The target is nicotinate-nucleotide adenylyltransferase from an Acholeplasmataceae bacterium.

Target sequence: MIVVFGGTFNPPTKAHKEIAEKIKSLFKPTKIIVLPTGDSYTWKKDFVDFSLRQEMLKLVFKEKIYQVSSLENKENYEGTYQSLLQIKELYQEDVYFLLGADNLLYINKWVDYEKIIKEFKLIVVKRDNILIEKYINNNFPSQKDNFTIVNCNLPLSSSHFRSNPKTEADLLDKKVYEYILKHNLYGVNNDV

Starting minibinder sequence: SLSPDDPRSPELPREDYERLFELAERARETGSEEDIEELSDYMDEVKARNPRGLERFPRSFFSL

This is the structural model for those sequences.
Amino acid sequence: MIVVFGGTFNPPTKAHKEIAEKIKSLFKPTKIIVLPTGDSYTWKKDFVDFSLRQEMLKLVFKEKIYQVSSLENKENYEGTYQSLLQIKELYQEDVYFLLGADNLLYINKWVDYEKIIKEFKLIVVKRDNILIEKYINNNFPSQKDNFTIVNCNLPLSSSHFRSNPKTEADLLDKKVYEYILKHNLYGVNNDV
Amino acid sequence: SLSPDDPRSPELPREDYERLFELAERARETGSEEDIEELSDYMDEVKARNPRGLERFPRSFFSL
């Protein structure tokens, strides 16, 4: 089976890799597709362009089981369901979608969310004390067997790094931090 | 591409993205029903103004 690891990865952090390695160990997938969101220019105050995020992801996810995909970097992005459907058709394998528990609380706002829940298996990463099992049973009783909950209590890393890029280097793989310095990303080289 | 203010646009105005990020960060930090509901209500407002605008909203930025 294939796991799709969706995220912004702005930047990719040690926590992202730790989650992916835990999923690799627990589910033993044939492939983990790392699926960064495309560019969104209207809110990019601290957002790095897709090509730079893709290069950083390739520095972190080097093993053959990982594939960094550009599927969602396109003008007419059609939402997560279409991305998952295209991946399923391309590889002809079962597709599991990896998401955070907090995303699941708002999944009913996503385009085609009913199709996602009905047609795909979901791996829900529980980072906090959110009672996600109760939420699933109350809101998706007919599809509850499509959900698998994984406990992974890791702190948020990307936003902490972006807020303090000079002092939070330990949140990142060394090669990612060196890339950030080289390209002067996130204001890391600024005097303030 | 279409202006973020066009209801056919898959993008949101910058103010909406900034507010969504702010509300999402708060809801994640507190875990309170009030903060979860406030974000949910704001997403409904955004969806009503820009039906396609949430299509590009990062699905994992809350936790990953």

Every structure and binding effect described here is a computed prediction, not a measurement.

## R52Y in helix 3

The starting binder has no reliable placement on the target, so its Arg52 has no clear partners. What does R52Y do?

The modelled interaction gets stronger, and this design becomes the parent, the one that further changes build on. Tyr52 rests against the target's Glu78 and Val111, where its ring may offer a firmer packing surface than flexible arginine.

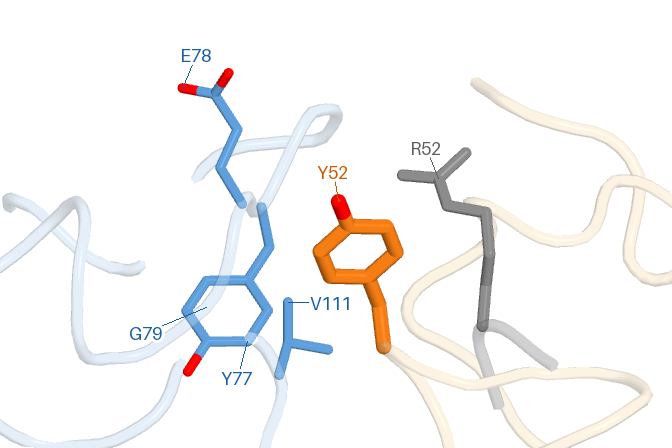
R52Y, with the old side chain in gray, the new one in orange, and target residues Tyr77, Glu78, Gly79 and Val111 in blue. In every panel, a dashed line is a polar contact in that particular model; the discussion ignores those that don't recur across predictions.

## S40K in helix 2

The binder's Ser40 hydrogen-bonds to target Lys109 through both backbone and side chain. How does S40K fare?

It makes the modelled interaction much weaker, and the parent stays. The binder loses its defined position, plausibly because the new lysine and Lys109 repel each other.

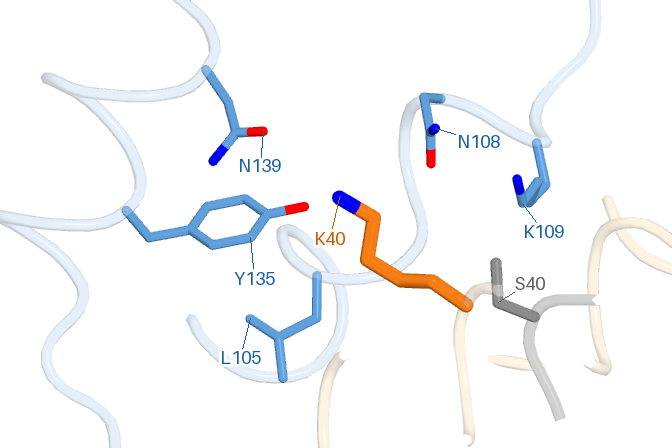
S40K, with target residues including Leu105, Asn108 and Lys109.

## Y17E in helix 1

Tyr17 of the binder lies against the target's Tyr41, Trp43 and Lys44. What happens with Y17E?

The modelled interaction weakens, so tyrosine stays. No convincing bound arrangement emerges. Glutamate could in principle pair with Lys44, but it probably cannot replace a ring packed against aromatic neighbors.

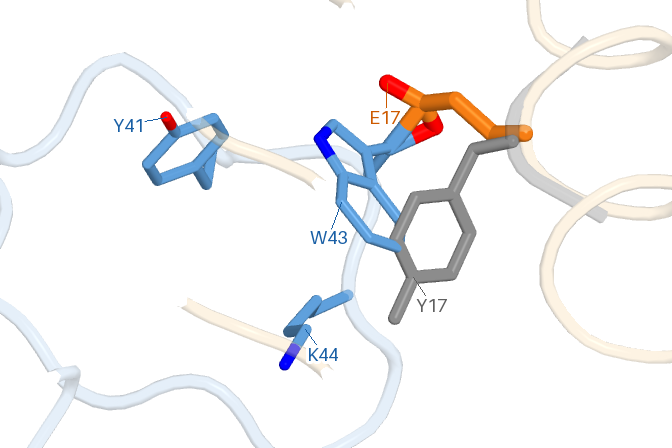
Y17E beside target Tyr41, Trp43 and Lys44.

## L12V, Y17F and R59F

The binder's Leu12 grazes target Tyr41 and Trp43, the patch that Tyr17 covers. In helix 3, its Arg59 forms a salt bridge with target Glu72, hydrogen-bonds to Tyr77 and Thr80, and contacts Thr37 and Trp110. What if L12V, Y17F and R59F come together?

The result is a far weaker modelled interaction, and none is kept. The binder no longer docks reliably. Losing arginine's polar network is a likely cause, though the three changes cannot be separated.

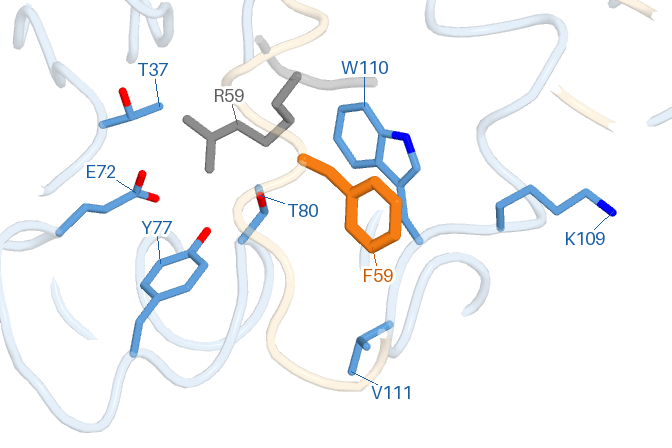
R59F among target Thr37, Glu72, Tyr77, Thr80 and Trp110.

## M43I in helix 2

The binder's Met43 nestles against target Tyr106 and Lys109. Does M43I make a difference?

The modelled interaction becomes much weaker, and methionine remains. With isoleucine, the binder's placement is uncertain. Both residues are hydrophobic, so the site may need methionine's reach and flexibility.

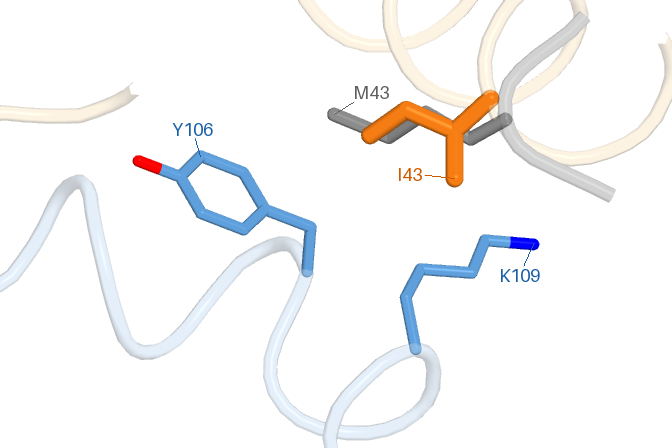
M43I next to target Tyr106 and Lys109.

## S1Q, E11S and S60D

In the binder's opening loop, Ser1 touches target Glu75 and bonds to it through the backbone, while Glu11 skims target Ser40, Thr42 and Trp43. Ser60, in binder helix 3, brushes target Thr8, Tyr41 and Phe47. What comes of S1Q, E11S and S60D?

Together they strengthen the modelled interaction, and all pass into the parent. Gln1 keeps the backbone bond. Ser11 meets target Ser40 and hydrogen-bonds to Tyr41's backbone, while Asp60 hydrogen-bonds to target Thr8, Thr37 and Tyr41. The binder's Leu2 also settles against Glu75, and its Leu12 gains a backbone bond to Trp43. The added hydrogen bonds probably help, but no single change can take the credit.

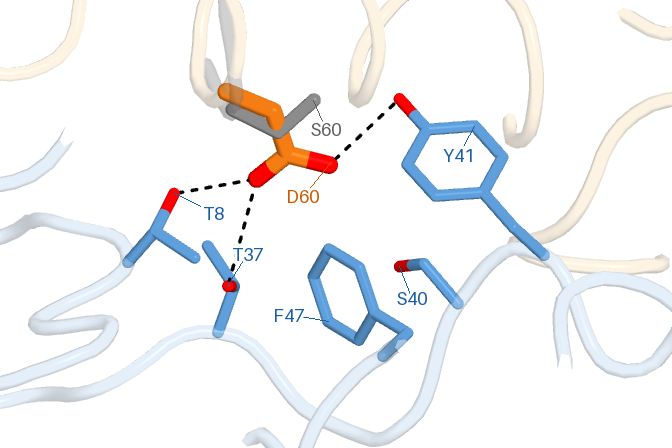
S60D with target Thr8, Thr37, Ser40, Tyr41 and Phe47.

## S40D in helix 2

The binder's Ser40 still hydrogen-bonds to target Lys109. How does S40D compare?

The modelled interaction is about the same, so the parent keeps serine. Asp40 forms a salt bridge with Lys109, but binder Asp60 loses its bond to target Thr37, and binder Leu64 leaves target Leu99. These effects may cancel.

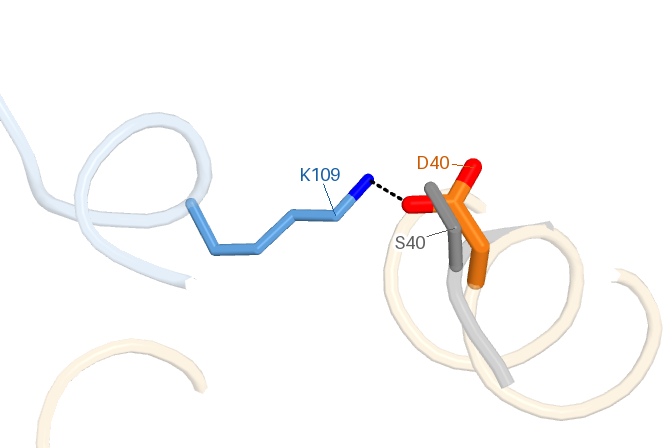
S40D beside target Lys109.

## F62Y in helix 3

The binder's Phe62 sits against target Asp102, Asn103 and Tyr106. What does adding a hydroxyl with F62Y do?

A stronger modelled interaction makes this the new parent. Tyr62 keeps the same partners, while binder Asp60 loses its bond to target Thr37. The contacts do not explain the gain, though a hydroxyl may suit these polar surroundings.

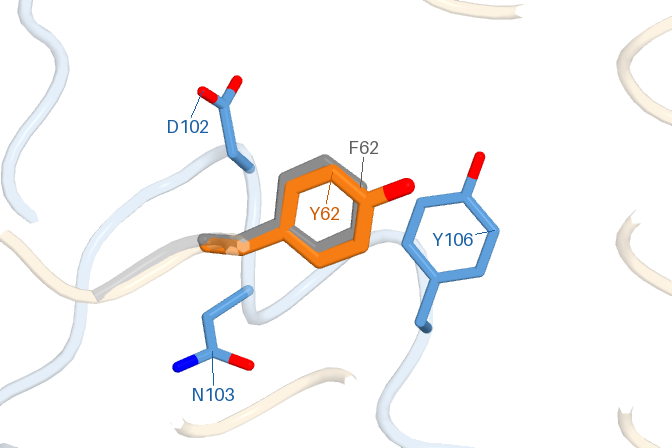
F62Y with target Asp102, Asn103 and Tyr106.

## L2H in the opening loop

Leu2 of the binder leans on target Glu75. Does L2H matter?

The modelled interaction hardly moves, and the change is left behind. His2 keeps the contact and adds a hydrogen bond to Glu75's backbone, which may be worth little at a mobile chain end.

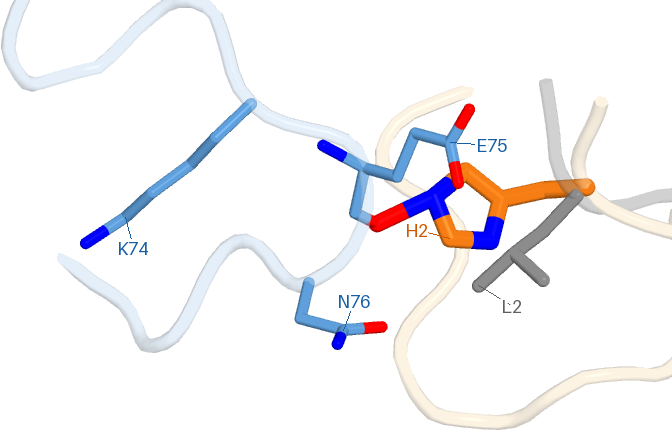
L2H near target Lys74, Glu75 and Asn76.

## M43P in helix 2

With the binder's Met43 still against target Tyr106 and Lys109, what is the effect of M43P?

The modelled interaction weakens sharply, and the parent stands. The binder finds no dependable position. Proline, like isoleucine, lacks methionine's reach, and it may also distort the helix.

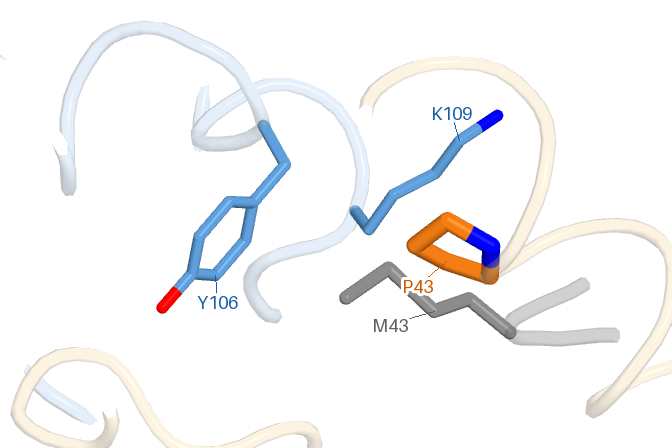
M43P beside target Tyr106 and Lys109.

## S63L in the tail

The binder's Ser63 hydrogen-bonds to the backbone of target Thr8. What follows from S63L?

This design has a much weaker modelled interaction and is dropped. Leu63 contacts target Ser157 instead. Binder Arg59 gains hydrogen bonds to target Thr8 and Leu35, and binder Asp60 packs against target Tyr41. These additions apparently cannot make up for replacing a small polar residue with a bulky, greasy one.

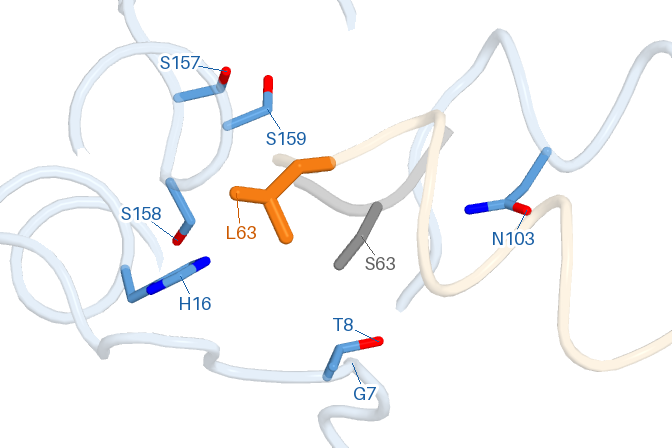
S63L among target residues including Thr8, His16 and Ser157.

## P58L in helix 3

The binder's Pro58 makes only glancing contact with target Asn103, Tyr106 and Trp110. How does P58L turn out?

The modelled interaction grows stronger, and Leu58 joins the parent. It packs against target Lys109, and binder Tyr62 gains a backbone bond to target Asn103. Some hydrogen bonds go: from binder Pro10 to target Ser40, and from the binder's Ser40 backbone and Lys47 to Lys109. Better packing or a more regular helix may outweigh those losses.

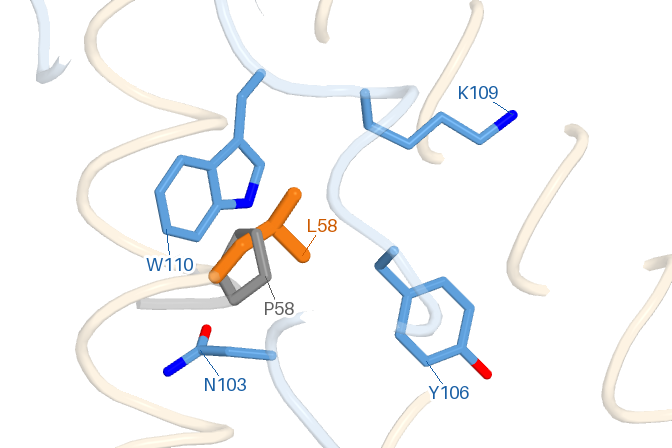
P58L with target Asn103, Tyr106, Lys109 and Trp110.

## I36L in helix 2

Ile36 of the binder just reaches target Tyr106. What does I36L bring?

It leaves the modelled interaction essentially unchanged and is not adopted. Leu36 is equally peripheral, which may explain the indifference, although binder Leu64 loses contact with target Leu99.

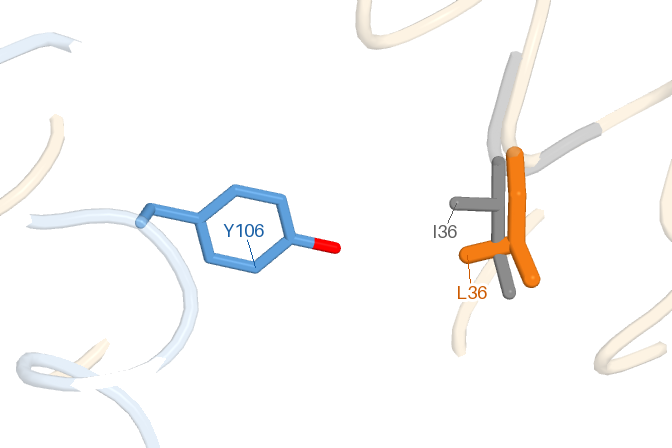
I36L near target Tyr106.

## L2A, R14Y and L58I

The parent's Leu2 now only brushes target Glu75 and Asn76. Its Arg14, in helix 1, lies on target Trp43, and its Leu58 on Lys109. What do L2A, R14Y and L58I do together?

The modelled interaction holds about level, so the parent is retained. Ala2 and Tyr14 keep their predecessors' contacts, while Ile58 reaches target Tyr106, Lys109 and Trp110. Hydrogen bonds involving backbone atoms form from binder Ser40, Arg56 and Leu64 to target Lys109, Glu72 and His16, respectively. The extra contacts bring no clear predicted gain, and opposing effects could be hidden in the combination.

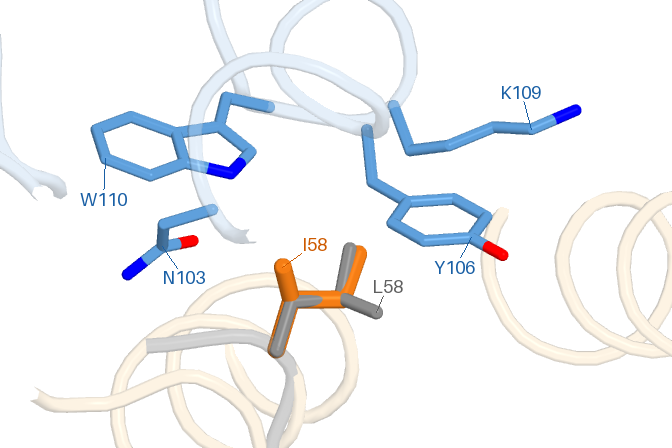
L58I among target Asn103, Tyr106, Lys109 and Trp110.

## Q1N at the amino terminus

The binder's Gln1 hydrogen-bonds through its backbone to target Glu75. Does shortening it with Q1N have an effect?

The modelled interaction stays much as it was, and glutamine remains. Asn1 makes the same bond, which presumably depends little on side-chain length. Elsewhere, binder Leu64 slips off target Leu99.

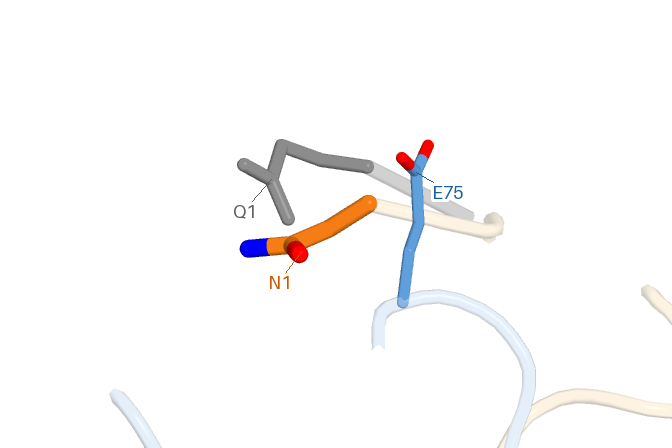
Q1N beside target Glu75.

## What this target wants from a binder

The best design is the parent formed by P58L, carrying S1Q, E11S, R52Y, P58L, S60D and F62Y. Its modelled interaction is far stronger than the starting binder's, and its interface is predicted with confidence.

Final sequence: QLSPDDPRSPSLPREDYERLFELAERARETGSEEDIEELSDYMDEVKARNPYGLERFLRDFYSL

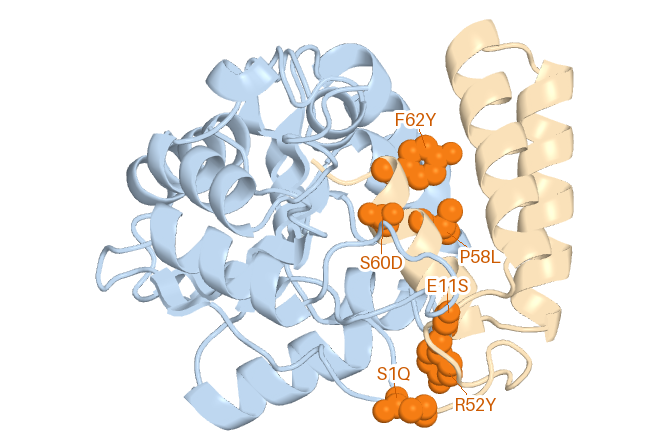
The whole final complex, with the target in pale blue, the binder in pale orange and side chains that differ from the start as orange spheres.

The predictions favor a helix 3 that combines packing with polar contacts. Tyrosine at binder position 52 covers target Tyr77 to Gly79 and Val111, leucine at 58 meets Lys109, and tyrosine at 62 lies on Asp102, Asn103 and Tyr106. Each helps as a single change. Between them, the binder's Glu55, Arg56, Arg59 and Asp60 supply hydrogen bonds, with Arg59 also bridging to target Glu72, though their individual worth is untested. The binder's Leu64 occupies a hydrophobic patch around target Phe5, Ile19 and Val125.

Elsewhere on the binder, the predictions favor aromatic Tyr17 against target Tyr41 and Trp43, long and flexible Met43 against Tyr106 and Lys109, serine or aspartate at 40, and small, polar Ser63. Positions 1, 2 and 36 tolerate the changes tried. The changes to avoid are lysine at 40, glutamate at 17, isoleucine or proline at 43, leucine at 63, and the combination of L12V, Y17F and R59F.